# Reading the interface of a Rap1a minibinder

The starting design is a helical, 77-residue minibinder against a Rap1a immunity protein domain-containing protein.

Target sequence: MKKLLAALLFAASAASAQVTGNTLLDNIESNEYMLKSHALGYITGIFQFTRGTAHCSPDGVTFGQARDVVHNYLKIEPKYRHLDGYVIVVVVFGATWPCKGQI

Starting binder: SRERRERLRAIIRALKSLPEDVLEEVNERASELNPNGEISIDILDKLEEALDEAEDNEEVEDYVQELLAEFIRAFVA

Backbone model:
């Protein structure tokens, strides 16, 4: 039945929307304002969501700084660019601003 | 708290989405840094279940946060 094939194609199309490290790097470096803004929103959302849990950045770290540390990692470490962007961002924040103990 | 539990659950689900070979590679490096820990899909599944079963379980949440710190160190090593 062609309806089953159409359902499979629809599911595959939804899966192609995942943000990877490659997508994030391209958007950060894009000349298009909307793509740059999407990347910043993505990064800042994760920065705020995980503060106190995955990272312990000090007061005063700006969203631009958060973007810049992610951007630098993506530029210098191509090995993992194909992975889920969420994991990459979380790892970069935790490595940059580790939480010492549970304080 | 409920918020901390939900944040940790989201992070566990993200780690579980990684390819198995990436998790195995990170686990090997984590074991070299700290032989007492294990980062595997089985452990992540059990921790996700534990977070779902307990409404307020600081002991499980603390373990998950320590595992996350070990993952981060091993990932960037």
């Amino acid at each position: 039945m062609k309806k089953l094939l159409a359902a499979l194609l629809f599911a595959a199309s939804a899966a192609s929307a995942q943000v990877t490290g490659n997508t994030l790097l391209d958007n950060i470096e894009s000349n298009e304002y909307m793509l740059k803004s999407h990347a910043l929103g993505y990064i800042t959302g994760i920065f705020q969501f995980t503060r106190g849990t995955a990272h312990c950045s000090p007061d005063g770290v700006t969203f631009g700084q958060a973007r810049d540390v992610v951007h630098n990692y993506l530029k210098i470490e191509p090995k993992y660019r194909h992975l889920d962007g969420y994991v990459i961002v979380v790892v970069v924040f935790g490595a940059t601003w580790p939480c010492k103990g549970q304080i | 708290s409920r918020e901390r539990r939900e944040r940790l659950r989201a992070i566990i689900r993200a780690l579980k989405s990684l390819p198995e070979d990436v998790l195995e590679e990170v686990n090997e490096r984590a074991s070299e840094l700290n032989p007492n820990g294990e980062i595997s899909i089985d452990i992540l599944d059990k921790l996700e279940e534990a977070l779902d079963e307990a409404e307020d379980n600081e002991e499980v949440e603390d373990y998950v946060q320590e595992l996350l710190a070990e993952f981060i160190r091993a990932f960037v090593a």

Binder helix 1 lies along the target's F49, T53 and Y86. The next loop and helix 2 cover target K79, Y80 and L83, while helix 4 rests against V91, G94 and A95. All structures and binding outcomes here come from computation, with nothing measured.

## Helix 4 and the flanking contacts

Q: Binder I72 touches the target's V91, G94 and A95, while E70 has no lasting partner. What do E70L and I72F do?

A: The mutant is predicted to bind better and becomes the current lead. F72 keeps those neighbors and adds target A54 and V90, while L70 stays clear. Binder V76 gains Y73, though A10 and L68 lose their contacts. The ring probably fills the space beside small target residues more fully, but neither mutation is tested alone.

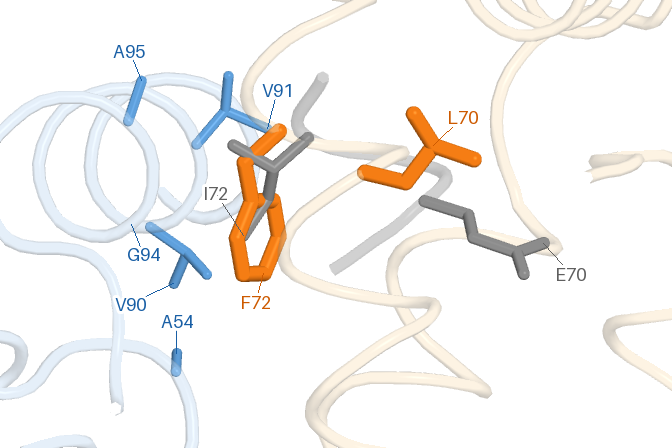
I72F and E70L with target A54, V90, V91, G94 and A95; in close-ups, old side chains are gray, new ones orange and target residues blue. Each close-up shows one of several predicted models, with close polar atoms joined by dashes; the text goes by what most predictions agree on, which may be fewer bonds.

Q: Binder L18 meets target L83 and V87, and E25 forms a salt bridge with K79 and a hydrogen bond with Y80. How does L18I with E25I fare?

A: Predicted binding is about the same, so the lead stays. I18 retains only V87, I25 loses its partners, and the binder's V22–L83 contact and R29–Y80 hydrogen bond disappear. The contacts do not explain why this costs so little.

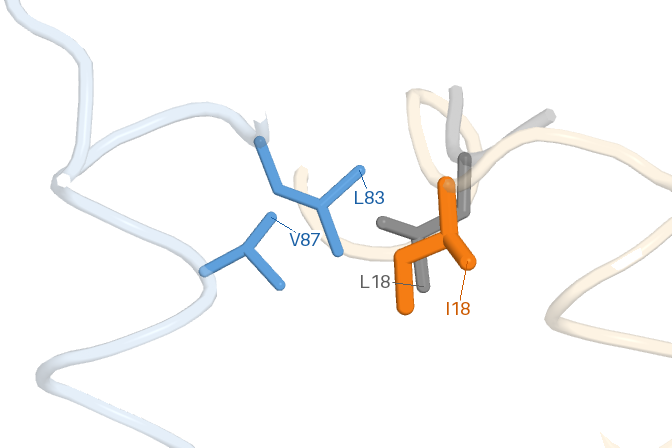
L18I beside target L83 and V87.

Q: Binder R7 lies against target F49 and hydrogen-bonds to its backbone, while E55 is away from the interface. What follows from R7K and E55G?

A: The modelled interaction gets stronger, and both mutations join the lead. K7 preserves the F49 interactions and also touches T53. Lysine may fit this edge more neatly, although G55, which contacts nothing on the target, could help by loosening its loop.

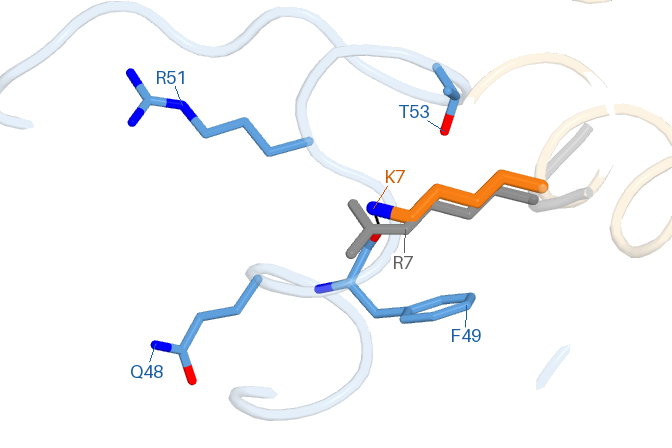
R7K near target Q48, F49, R51 and T53.

## Around target Y80 and T53

Q: Binder R29 hydrogen-bonds to target Y80 but sits near the similarly charged K79, and E66 has no steady partner. What is the effect of R29L with E66F?

A: The predicted effect is negative, and the lead is unchanged. L29 loses touch with the target, F66 only grazes G101, and binder E25 loses its bond to Y80. Relieving the charge repulsion apparently does not offset the other changes.

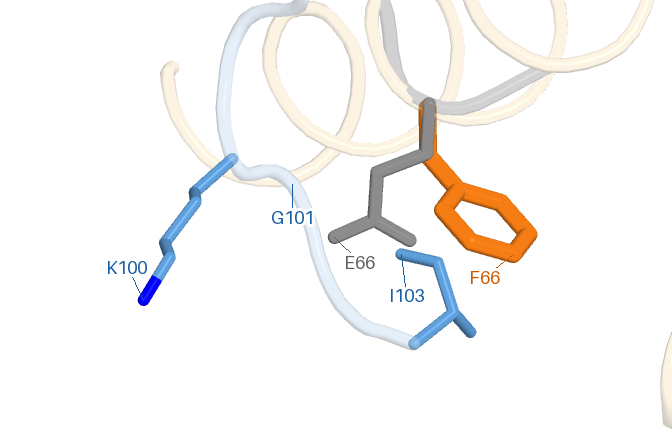
E66F near target K100, G101 and I103.

Q: Binder Q65 touches target T53 and hydrogen-bonds to the G52 and T53 backbone. The binder's own A54 makes no contact. What about A54G with Q65M?

A: The prediction is essentially level, and neither mutation is kept. M65 gives up the hydrogen bonds but rests against T53 and C99, so nonpolar contact may substitute for them. G54 stays off the target.

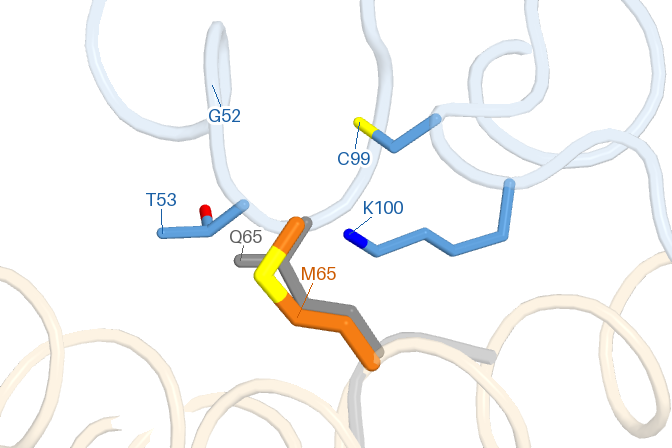
Q65M among target G52, T53, C99 and K100.

Q: Binder L8 touches target T53, and V22 sits against Y80 and L83. How does the design respond to L8F and V22F?

A: It falls far behind in the prediction. F8 still meets T53, F22 adds H82, and binder P35 reaches I103. However, binder E25 loses its Y80 bond, Q65 its packing against T53, and F75 its L83 contact. The larger rings may push neighboring side chains out of place.

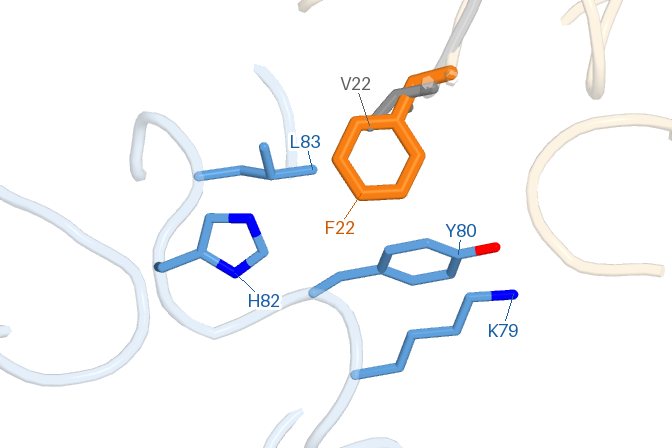
V22F beside target K79, Y80, H82 and L83.

Q: With binder R29 bonded to target Y80 and E61 making no contact, what do R29K and E61Q bring?

A: Predicted binding is weaker. K29 remains near the positive K79 but loses the hydrogen bond, and Q61 finds no partner. Lysine seems to keep arginine's drawback without its reach.

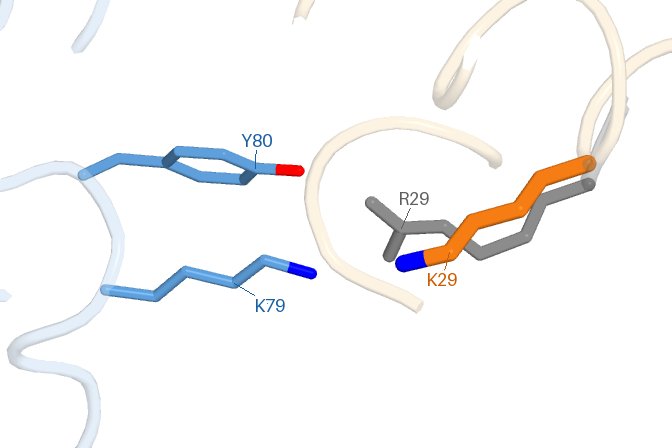
R29K with target K79 and Y80.

Q: Binder R4 only brushes target T53, while R29 bonds to Y80. What happens with R4Q and R29L?

A: This mutant is predicted to bind much worse. Q4 settles against T53, and binder D62 and Q65 reach K100, with D62 forming a salt bridge. Yet L29 disengages, E25 again loses Y80, and Q65 no longer rests against T53. Every replacement of R29 so far trails the lead, suggesting that arginine is useful, though each has a companion mutation.

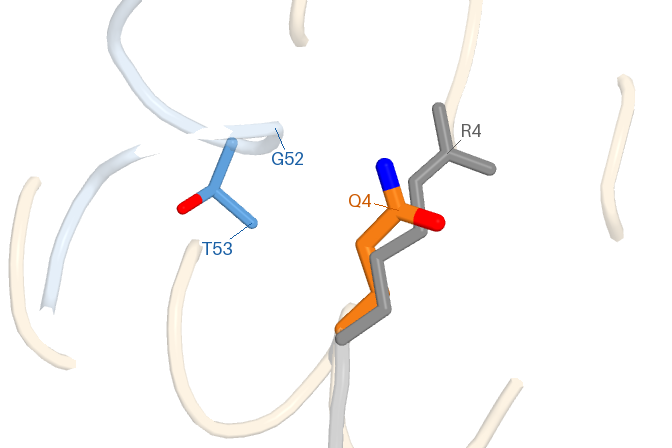
R4Q near target G52 and T53.

## The outer surface and the hydrophobic center

Q: Binder S31, in helix 2, and N34, in the following loop, have no lasting target contacts. Where do S31D and N34Y leave the design?

A: It comes out ahead in the prediction and becomes the current lead. Neither new residue engages the target, but binder A69 now touches P98, while F75 loses L83. The contacts offer no clear explanation; a shift in the binder's shape is possible.

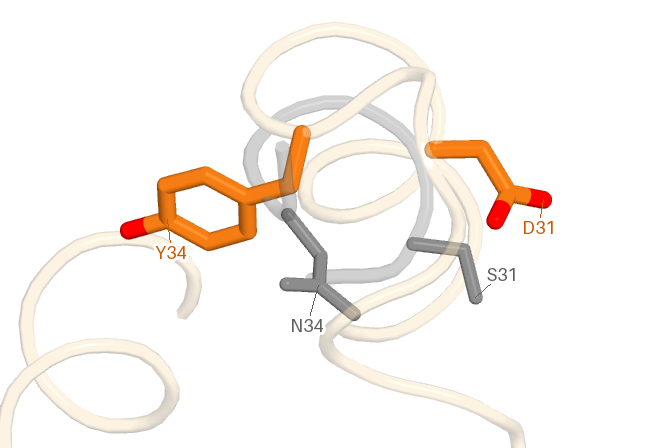
N34Y and S31D, with no target residue close enough to be drawn.

Q: Binder L18 covers target L83 and V87, and V76 touches Y73 and A95. What comes of L18E with V76T?

A: Predicted binding is far weaker, and the lead stands. The binder cannot be placed reliably, so its new contacts are unknown. Putting a charge and a hydroxyl against largely nonpolar patches is a plausible cause, since both are costly to bury.

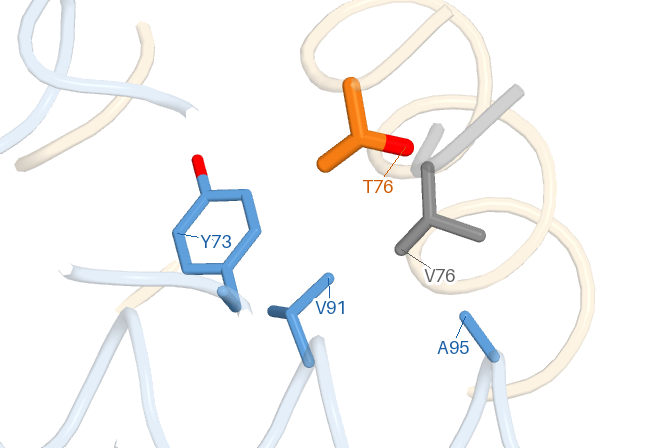
V76T with target Y73, V91 and A95.

Q: Binder A14 rests against target Y86, and L70 is off the interface. How do A14F and L70V compare with the current lead?

A: The modelled interaction gets weaker. F14 adds D84 and V87, V70 skims I103, and binder V76 gains V91. Meanwhile, binder I11 loses T53 and L18 loses L83, suggesting that the ring wedges helix 1 out of position.

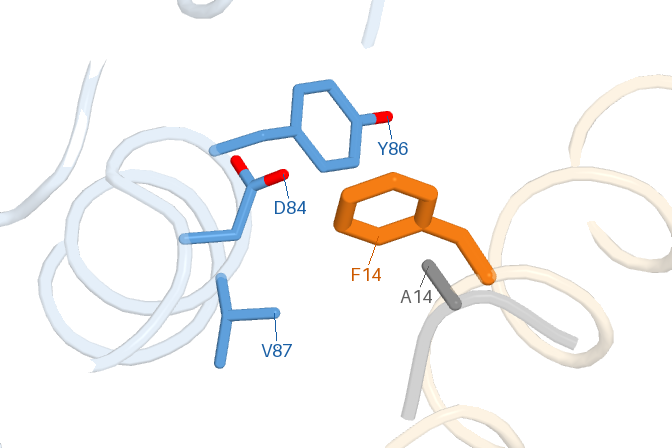
A14F against target D84, Y86 and V87.

Q: Binder Q65 bonds to the target's G52 backbone and touches T53, while F75 lies against Y80 and V91. What do Q65N and F75Y change?

A: The predicted effect is strongly negative. N65 trades its partners for C99, Y75 keeps both neighbors, and binder L18 loses L83. Since Q65M shed hydrogen bonds with little predicted cost, asparagine's short reach or the added hydroxyl in a hydrophobic site seems a likelier cause.

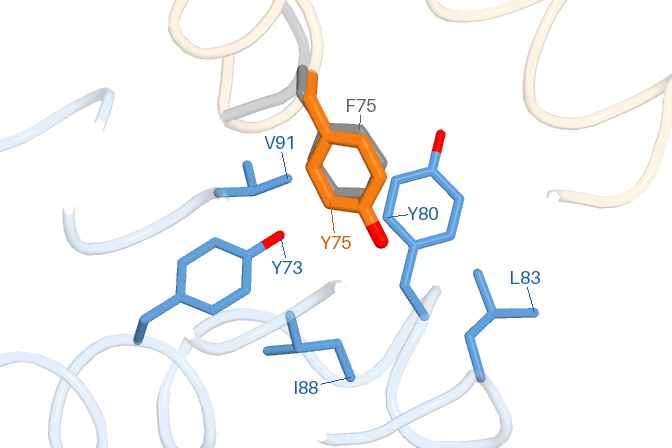
F75Y among target Y73, Y80, L83, I88 and V91.

## Helix 1, helix 2 and the end of helix 4

Q: Binder K7 touches target F49 and T53 and bonds to the F49 backbone, while L70 has no partner. What is the result of K7Y with L70M?

A: The mutant comes out behind in the prediction. Y7 keeps only T53, and M70 stays clear. Binder E66 gains G101, but A69 loses P98. Flexible lysine or arginine probably reaches the F49 backbone more easily than a rigid ring does.

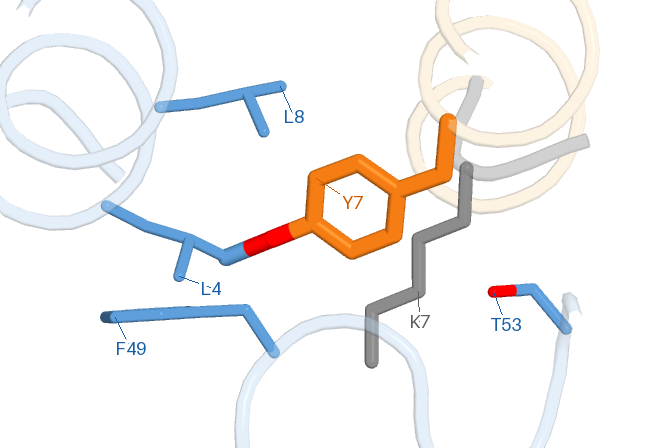
K7Y with target L4, L8, F49 and T53.

Q: Binder I11 meets target T53 and A54, and E25 pairs with K79 and Y80. How does I11A with E25K turn out?

A: The design is predicted to bind far worse. A11 hardly reaches A54, K25 has no partner, and binder V22 loses Y80 and L83. Binder Q65 swaps its G52 bond for contact with C99. E25I lost the salt bridge without a predicted penalty, so lost bulk at position 11 or a new positive charge near K79 is more suspect.

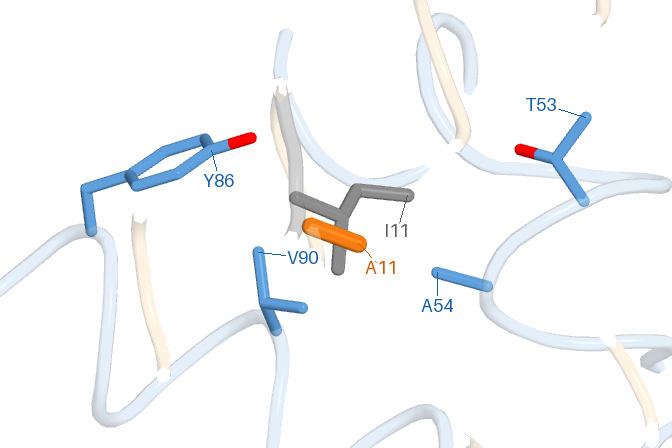
I11A near target T53, A54, Y86 and V90.

Q: Binder L23 makes no steady target contact, whereas V76 touches Y73 and A95. What do L23R and V76A do?

A: The modelled interaction becomes much weaker. A76 only grazes Y73, V91 and A95, and binder A69 loses P98. Alanine probably underfills the site, although R23, still off the target, might disturb the binder's fold.

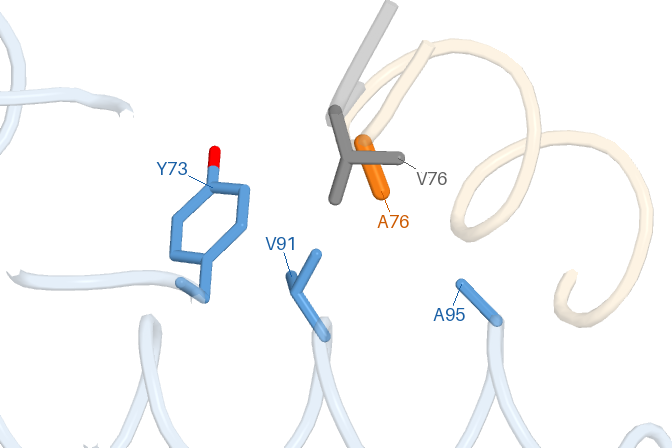
V76A beside target Y73, V91 and A95.

Q: Binder V22 contacts target Y80 and L83, beside E25 and its bonds to K79 and Y80. How does V22I with E25W fare?

A: Predicted binding is weaker, and neither mutation is kept. I22 retains its neighbors, while W25 leans on K79 and hydrogen-bonds to Y80, as does the binder's F75 backbone. But binder R29 loses its Y80 bond and I11 loses T53, perhaps because the added bulk shifts the fit.

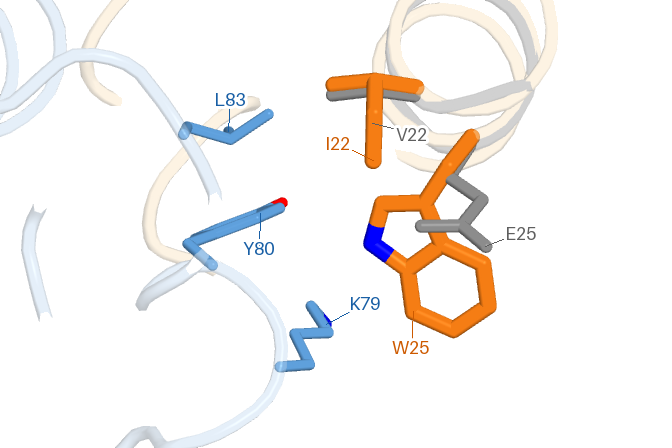
V22I and E25W with target K79, Y80 and L83.

## What the target wants

The best design carries R7K, S31D, N34Y, E55G, E70L and I72F. It is predicted to bind far better than the start, with a confidently modelled interface.

Final binder: SRERREKLRAIIRALKSLPEDVLEEVNERADELYPNGEISIDILDKLEEALDEAGDNEEVEDYVQELLALFFRAFVA

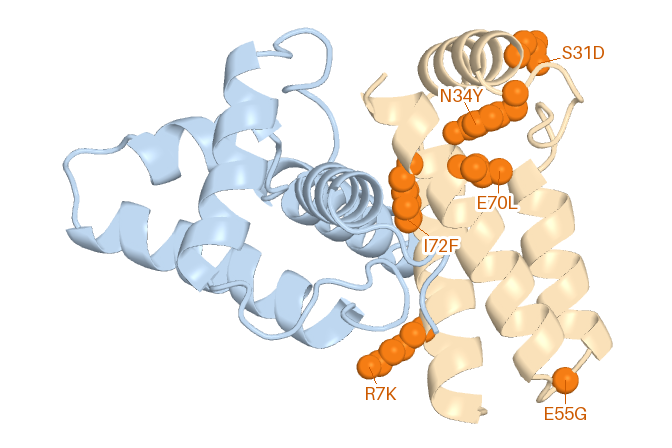
The final complex, with the target pale blue, the binder pale orange and side chains that differ from the start as orange spheres.

Because mutations come in pairs, individual preferences remain inferences. The predictions favor a hydrophobic center on helix 4: F72 over target A54, V90, V91, G94 and A95, F75 against Y80 and V91, and V76 against Y73 and A95. Around it, they favor aliphatic side chains at binder positions 8, 11, 18 and 22, and a small one at 14.

At the edges, they favor a flexible hydrogen-bond donor at binder position 7 for the target's F49 backbone, arginine at 29 for Y80, and glutamine or methionine at 65 beside T53. Binder E25 suits target K79, though its salt bridge appears dispensable.

They disfavor aromatic rings at binder positions 7, 8, 14, 22 and 25, shrinking I11 or V76, added polarity at 18, 75 or 76, and a positive charge at 25.